The target was a bacterial pyruvate carboxyltransferase domain-containing protein.

Target sequence: MSTLAPDDVDRFLLKLAGSGVHNVAIVDSFGALYPYHVRYLVHKYMNYLGEGIKVGVHFHNNQQQAFANSVVAIDEGVDFVDATVTGIGRGAGNCPLELLLFYLDNPHYDVAPVLDLVETFAGLKEELRWGYHLPYAITGYYNLHPRAAIERMARDERYQVRGMYEALAGRMPATQVPMALKTVS

Starting minibinder sequence: MSIEERIKKLNRKHAEKLAEAFGLDPDEVKALSELAAEVETEDGKPYILEVSIGKDFVSIRFTPLD

Predicted structure:
């Protein structure tokens, strides 16, 4: 989503509306979206797709925004939110399920078993360096596939990042993604 | 033990705890746990469980870790 121009998003949504799909998720593959992008996209998806299609969100945590963006999406009325225990997923990961359960505070859900899973996965998470690390935030800020961040994590260079940042200088940052910069006039 | 075998071993517990968190019945818990143990047979790649939480539904599914 973060690489599409506003008119391209419009064309995409028109095709989806006529396609017969039942569910659509807004995916932030690069973890490049901020809350104002999320509000814009959720509003646009729900307006184009109407009541017949469930609209959800699947956010990545490259800039530590996956939970916060999910909260924004819920406030805007999305039909579902994707999450994993501790945000487990490739690279910086996903929306942490335990944080989402705390926020929802639904008496029919029990967070305690999820907290047991957090403990169970802790060793593996540390060994694999899953979750947020600064190289992922740098690629997220520059709206890039996290390949360069993954390579640095594999070399255990998660804190030696100045050169990485400077090498990417001049790229269009996520704060200037065209779909999110379109203002109401 | 390889990382893949460790993840596979953890997926049974992963499924059981998620089912408990969301109040699935015992037959659903058993079926989900058995599927979690089998899902990696296609190419040996590890899977994780992902949850979709909606207003009136919960969906648990297997997602490739890659």
């Amino acid at each position: 989503m973060s690489t599409l121009a506003p008119d391209d998003v419009d064309r995409f949504l028109l095709k989806l509306a006529g396609s017969g799909v039942h569910n659509v998720a807004i995916v932030d593959s690069f973890g490049a979206l901020y809350p104002y992008h999320v509000r814009y996209l959720v509003h646009k998806y729900m307006n184009y797709l109407g009541e017949g299609i469930k609209v959800g969100v699947h956010f990545h945590n490259n800039q530590q925004q996956a939970f916060a963006n999910s909260v924004v999406a819920i406030d805007e009325g999305v039909d579902f939110v994707d999450a994993t225990v501790t945000g487990i997923g490739r690279g910086a990961g996903n929306c942490p399920l335990e944080l989402l359960l705390f926020y929802l505070d639904n008496p029919h859900y029990d967070v305690a078993p999820v907290l047991d899973l957090v403990e169970t996965f802790a060793g593996l998470k540390e060994e694999l360096r899953w979750g947020y690390h600064l190289p992922y935030a740098i690629t997220g800020y520059y709206n890039l596939h996290p390949r360069a961040a993954i390579e640095r994590m594999a070399r255990d260079e998660r804190y030696q990042v100045r050169g990485m940042y400077e090498a990417l200088a001049g790229r269009m940052p996520a704060t200037q993604v065209p779909m999110a910069l379109k203002t109401v006039s | 033990m390889s990382i893949e075998e460790r993840i596979k071993k953890l997926n049974r517990k992963h499924a059981e705890k998620l089912a408990e968190a969301f109040g699935l019945d015992p037959d659903e818990v058993k079926a989900l746990s058995e599927l979690a143990a089998e899902v990696e047979t296609e190419d040996g790649k590890p899977y994780i469980l992902e949850v979709s939480i909606g207003k009136d539904f919960v969906s648990i599914r297997f997602t490739p870790l890659d």

All structures and binding changes described here were predicted by computation rather than observed in experiments.

## Mutant 1

The binder's Phe22, on the first helix, lay against target Leu101 and Tyr109, and its loop residue Leu65 against target Gly89 and Trp130. With Phe22 to Arg and Leu65 to Tyr, predicted affinity fell far below that of the starting design, which remained the baseline.

Tyr65 left target Trp130 but reached Ile88, Arg90 and Leu128, making a backbone hydrogen bond with Arg90. Arg22 kept target Tyr109 and lost Leu101. Placing a charge in that hydrophobic patch probably outweighed any gain in the loop.

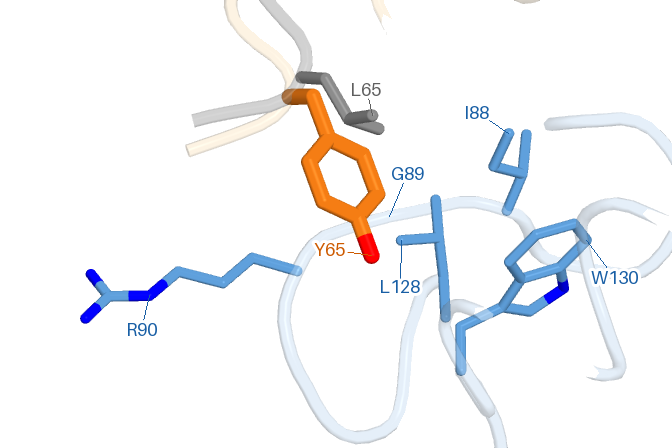
Leu65 to Tyr, with the old side chain gray, the new one orange, and target Ile88, Gly89, Arg90, Leu128 and Trp130 blue. Each close-up shows one of several predicted models, with close polar atoms joined by dashes; the description keeps to bonds found in a majority of the models.

## Mutant 2

On the binder's strands, Ile48 touched target Ile88 and Arg61 formed a salt bridge with target Asp82. From what the model said, Ile48 to Phe with Arg61 to Thr likely had little effect on binding.

Phe48 added target Thr84 and Phe121, while Thr61 made no lasting contact. Either the salt bridge mattered little or the extra packing offset its loss. Neither mutation was kept.

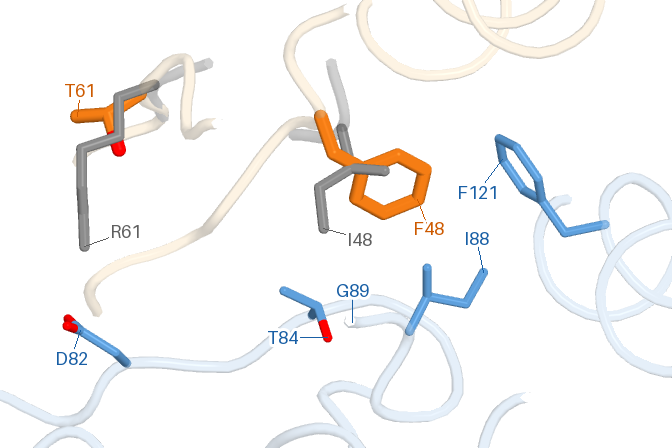
Ile48 to Phe and Arg61 to Thr, with target Asp82, Thr84, Ile88 and Phe121.

## Mutant 3

His14, on the binder's first helix, rested on target Leu117 and Phe121, while Leu49, on its first strand, grazed target Thr84. According to the structural model, His14 to Tyr with Leu49 to Glu decreased binding, and both were dropped.

Tyr14 kept its neighbors and added a hydrogen bond to the backbone of target Val85; Glu49 stayed peripheral. The contacts did not explain the loss, though bulk at 14 or charge at 49 may have been costly.

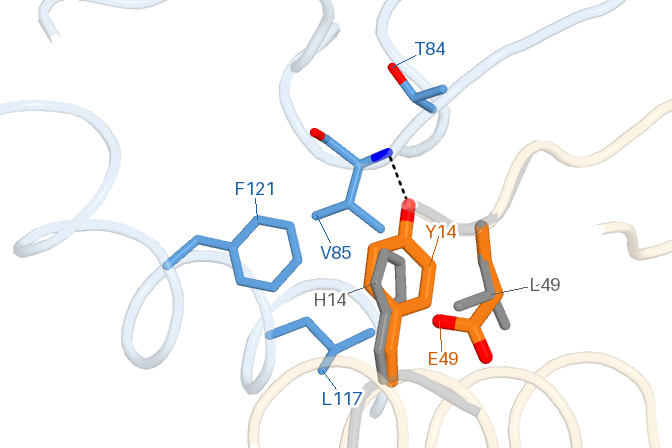
His14 to Tyr and Leu49 to Glu, with target Thr84, Val85, Leu117 and Phe121.

## Mutant 4

In the binder's first strand, Ile48 met target Ile88, and Ile53 paired its backbone with target Val81 while touching Leu100, Leu104 and Tyr109. When introduced together, Ile48 to Met and Ile53 to Phe had no clear effect on predicted binding, so the baseline stood.

Met48 kept the same partner. Phe53 added target Leu97 and Leu101, but binder Val51 lost Leu97, suggesting that the ring mostly redistributed the packing.

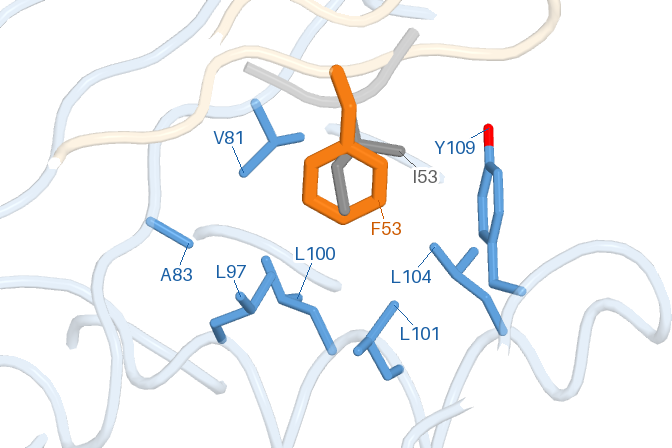
Ile53 to Phe among target Val81, Leu97, Leu100, Leu101, Leu104 and Tyr109.

## Mutant 5

Binder Lys13 brushed target Leu117 and Thr120, and binder Glu20 lay on target Pro113 near the like-charged Asp110. The binder's Val51 paired with the backbone of target Ala83 and touched Leu97. With Lys13 to Gln, Glu20 to Asn and Val51 to Thr, predicted affinity roughly matched the baseline, and none was kept.

Gln13 hydrogen-bonded to Thr120, Asn20 removed the charge conflict, and Thr51 kept the pairing but lost Leu97. Small gains and losses may have cancelled.

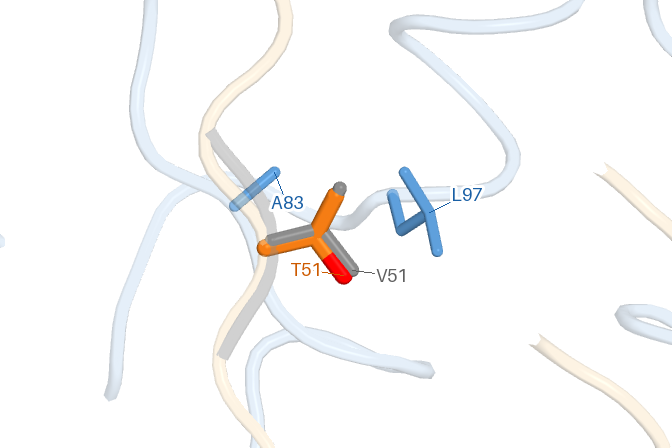
Val51 to Thr beside target Ala83 and Leu97.

## Mutant 6

Leu10, on the binder's first helix, contacted target Thr120 and Phe121, while binder Leu65 met target Gly89 and Trp130. The model indicated that Leu10 to Ala with Leu65 to Phe likely enhanced binding. This mutant became the baseline.

Ala10 retained only Phe121, and Phe65 exchanged target Trp130 for Leu128. The ring may have suited that nonpolar surface, or alanine may have eased the helix's fit, but neither mutation was tested alone.

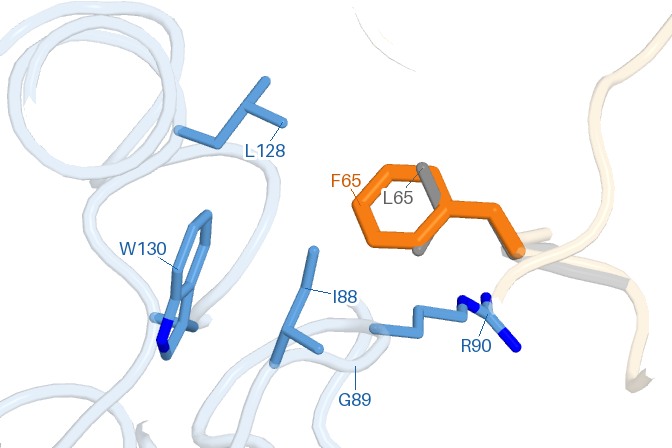
Leu65 to Phe, with target Gly89, Leu128 and Trp130.

## Mutant 7

Binder Ile7 touched target Leu124, binder Glu50 hydrogen-bonded to target His58 close to the acidic Asp82, and binder Phe57 lay on target Lys54 and Phe80. In the structural model, Ile7 to Phe, Glu50 to Leu and Phe57 to Asp left binding about the same, and were not adopted.

Phe7 added target Ile88, Phe121 and Leu128. Leu50 shed both the hydrogen bond and the repulsion, and Asp57 nearly left the interface. Better helix packing possibly balanced losses on the strands.

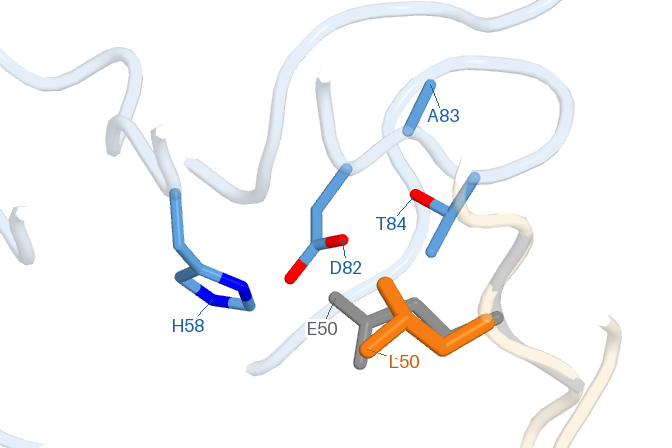
Glu50 to Leu, with target His58, Asp82 and Thr84.

## Mutant 8

Late in the binder's first helix, Ala21 made a backbone hydrogen bond with target Asp110 and touched Pro113; binder Arg61 paired with target Asp82. Introducing Ala21 to Phe and Arg61 to Ile severely impaired predicted binding, and the baseline held.

Phe21 reached target Leu101, Tyr109 and Val114 but lost the backbone bond, and binder Phe22 lost Leu101. Ile61 gave up the salt bridge. Since mutant 2 had tolerated that loss, crowding by the new ring seemed the likelier cause.

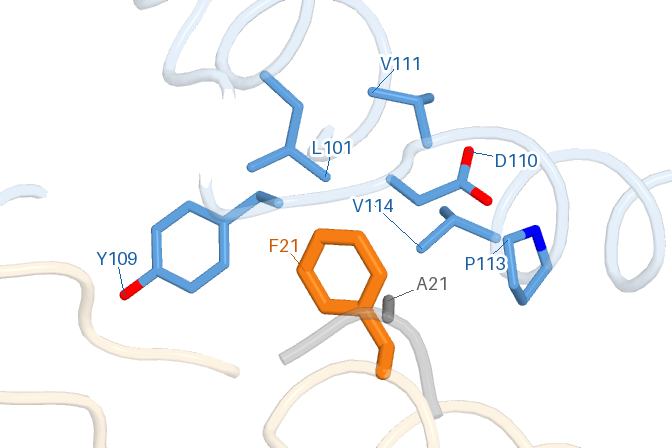
Ala21 to Phe among target Leu101, Tyr109, Asp110, Pro113 and Val114.

## Mutant 9

Binder Arg61 bridged to target Asp82, while the binder's terminal Asp66 only skimmed target Arg90. With Arg61 to Glu and Asp66 to Pro, computed affinity stayed level with the baseline, which was retained.

Glu61 had no stable partner and Pro66 remained marginal. Tolerance of even a charge reversal suggested that this salt bridge contributed little.

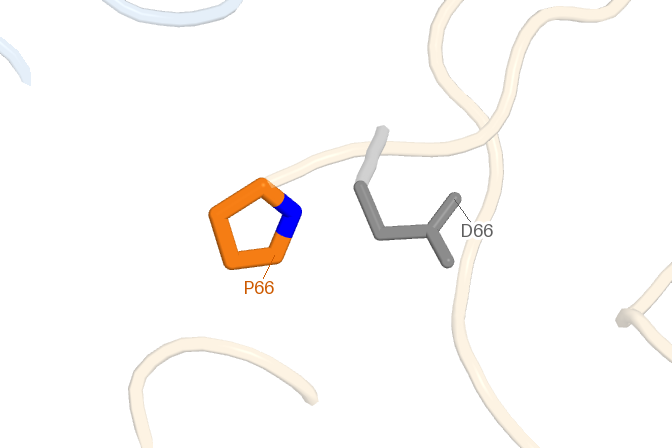
Asp66 to Pro, with the old binder laid onto the new pose and no target residue near enough to draw.

## Mutant 10

Binder Ile53 sat against target Leu100, Leu104 and Tyr109, and Phe57, on the binder's second strand, against target Lys54 and Phe80. By the model's account, Ile53 to Tyr with Phe57 to Trp likely made little difference to binding. Neither was carried forward.

Tyr53 kept its backbone bond to target Val81 and traded Leu100 for Leu101; Trp57 held only Phe80. Both sites apparently accepted larger aromatics without clear benefit.

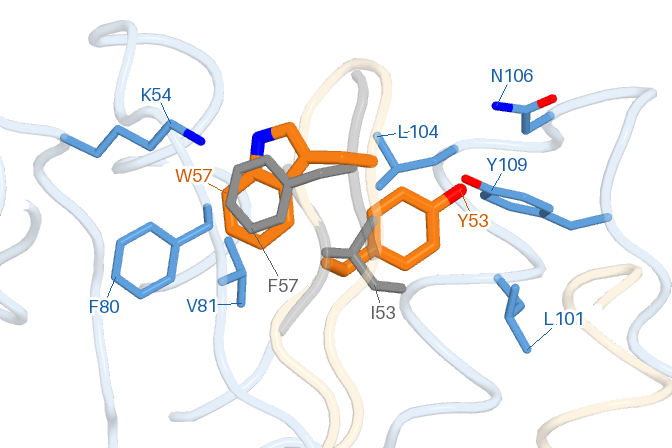
Ile53 to Tyr and Phe57 to Trp, with target Lys54, Phe80, Val81, Leu101, Leu104 and Tyr109.

## Mutant 11

The binder's Leu18 lightly touched target Val85, Leu97 and Val114, and its Ala21 met target Asp110 and Pro113. According to the structural model, Leu18 to Asn with Ala21 to Ile left binding essentially unaffected, so the baseline stayed.

Asn18 made no steady contact, and binder Lys17 lost its salt bridge to target Asp116. Ile21 added target Val114 and, unlike phenylalanine, preserved the backbone bond to Asp110, which may be why it was tolerated.

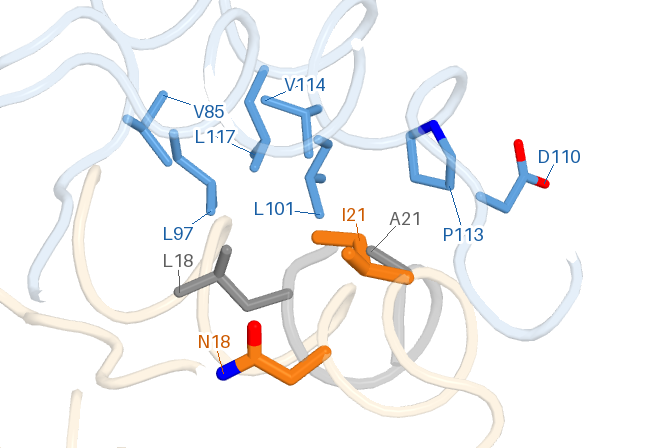
Ala21 to Ile and Leu18 to Asn, with target Val85, Leu97, Asp110, Pro113 and Val114.

## Mutant 12

In the baseline, Glu20 touched target Pro113, Phe22 nestled among target Leu97, Leu101 and Tyr109, and Ile48 met target Ile88. When introduced into this binder, Glu20 to Asp, Phe22 to Ser and Ile48 to Tyr greatly weakened predicted binding and were discarded.

Asp20 kept Pro113 and Tyr48 added target Thr84 and Gly89, but Ser22 lost its hold on the target. As in mutant 1, removing the ring from that hydrophobic patch was the probable cost.

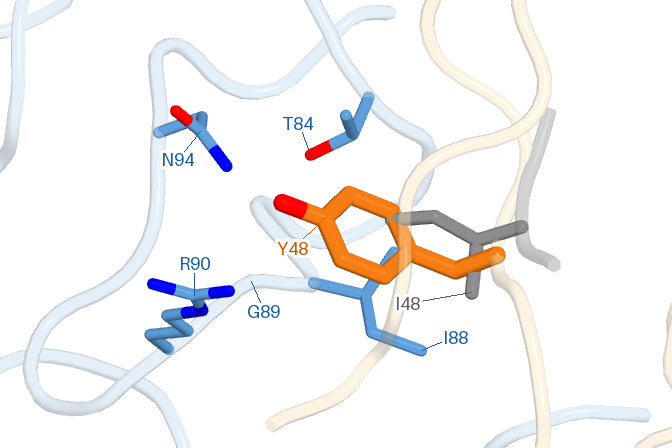
Ile48 to Tyr, with target Thr84, Ile88 and Gly89.

## Mutant 13

Binder Ile3 lay on target Leu124 and Leu128, binder Phe22 on target Leu97, Leu101 and Tyr109, and binder Glu50 bonded to target His58. With Ile3 to Val, Phe22 to Asp and Glu50 to Asn, predicted affinity dropped far below the baseline, and none was kept.

Val3 lost Leu124, Asn50 loosened, and Asp22 merely grazed target His108. Binder Ala21 also lost its bond to target Asp110, so a charge at 22 plausibly unseated this end of the helix.

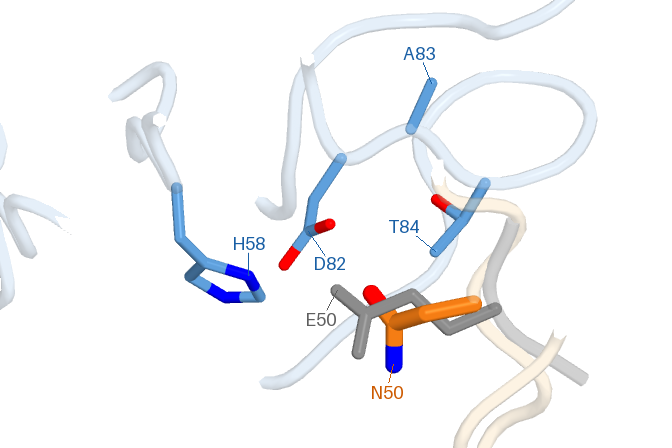
Glu50 to Asn, with target His58, Asp82, Ala83 and Thr84.

## Mutant 14

Binder Ala21 bonded to the backbone of target Asp110, and binder Phe57 covered target Lys54 and Phe80. From what the model said, Ala21 to Arg with Phe57 to Leu likely diminished binding sharply. The baseline was unchanged.

Arg21 formed a salt bridge with Asp110 but lost the backbone bond, while Leu57 kept only Phe80. Other substitutions at 57 had been tolerated, so the lost backbone bond was again the stronger suspect.

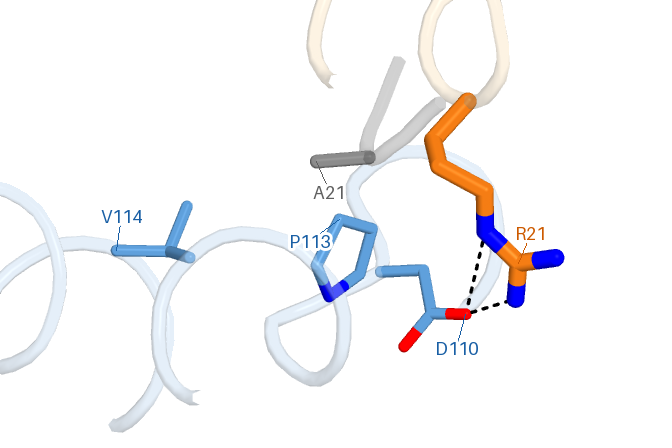
Ala21 to Arg beside target Asp110, Pro113 and Val114.

## Mutant 15

The binder's Lys17 lay along target Pro113 and Leu117 and formed a salt bridge with Asp116; its Leu49 and Asp66 brushed target Thr84 and Arg90, respectively. In the structural model, Lys17 to Gln, Leu49 to Gln and Asp66 to Gln decreased binding and were set aside.

Gln17 lost the bridge, Gln49 stayed peripheral and Gln66 settled against Arg90. The bridge may have mattered, although mutant 11 had tolerated its loss. A polar residue at 49, as in mutant 3, was another possible cause.

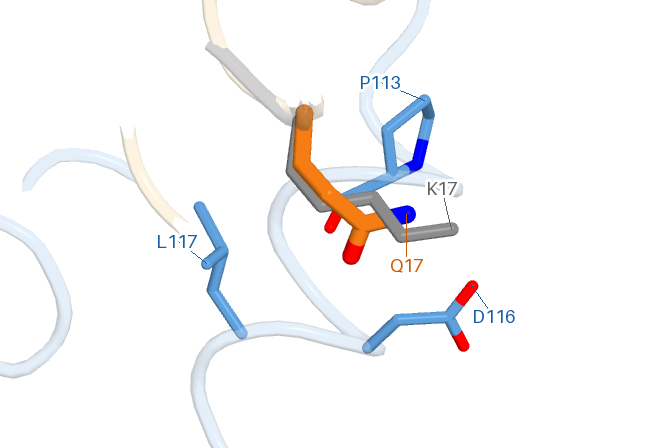
Lys17 to Gln, with target Pro113, Asp116 and Leu117.

## Mutant 16

Early in the binder's first helix, Arg6 touched target Leu124 and formed a salt bridge with Glu127; farther along, binder Glu20 rested on target Pro113. Once introduced, Arg6 to Phe and Glu20 to Lys impaired modelled binding, and neither was retained.

Both new side chains kept those packing partners, but Phe6 could not pair with Glu127. Losing that charge pair was the simplest explanation, though Lys20 could have contributed.

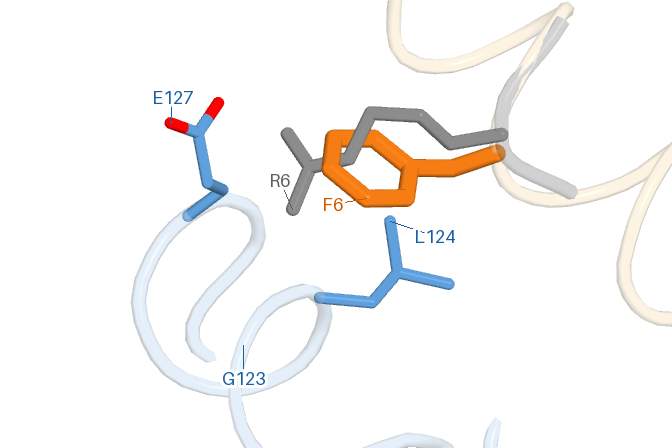
Arg6 to Phe, with target Gly123, Leu124 and Glu127.

## Mutant 17

Binder Ile7 touched target Leu124, binder His14 met target Leu117 and Phe121, and Ala36, on the binder's second helix, had no steady target contact. With Ile7 to Phe, His14 to Ala and Ala36 to Val, predicted affinity increased, making this mutant the baseline.

Phe7 added target Ile88 and Leu128, Ala14 kept both partners, and Val36 stayed off the interface. Binder Phe65 gained a backbone hydrogen bond with target Arg90. Fuller packing at 7 and less bulk at 14 may have seated the helix better, but no mutation was isolated, and Phe7 had brought no net gain in mutant 7.

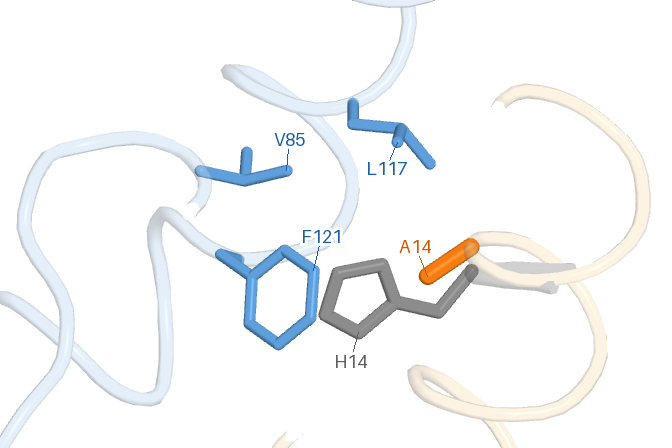
His14 to Ala, with target Val85, Leu117 and Phe121.

## What the predictions favored

The best design was mutant 17, predicted to bind better than the start and modelled with a confident interface. It carried Ile7 to Phe, Leu10 to Ala, His14 to Ala, Ala36 to Val and Leu65 to Phe.

Final sequence: MSIEERFKKANRKAAEKLAEAFGLDPDEVKALSELVAEVETEDGKPYILEVSIGKDFVSIRFTPFD

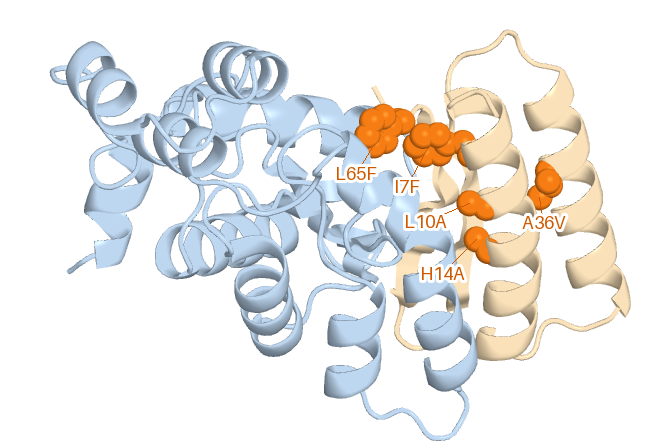
The final complex, with the target pale blue, the binder pale orange and side chains that differ from the start as orange spheres.

The predictions favored a binder helix with small residues at 10 and 14 facing target Phe121, and phenylalanines at binder positions 7 and 65 against target Ile88 and Leu128. Positive residues at binder positions 6 and, less certainly, 17 suited target Glu127 and Asp116. Along the binder's first strand, Val51 and Ile53 paired with the backbones of target Ala83 and Val81, and positions 48 and 53 accepted larger hydrophobic side chains. The salt bridge from binder Arg61 appeared dispensable.

All these preferences were inferred from combined mutations. The clearest were to keep binder Phe22 against target Leu101 and Tyr109, and to use a residue at 21, such as alanine or isoleucine, that preserved the backbone bond to target Asp110. The predictions disfavored polar or charged residues at 22, phenylalanine or arginine at 21 and, more tentatively, polar replacements for binder Leu49.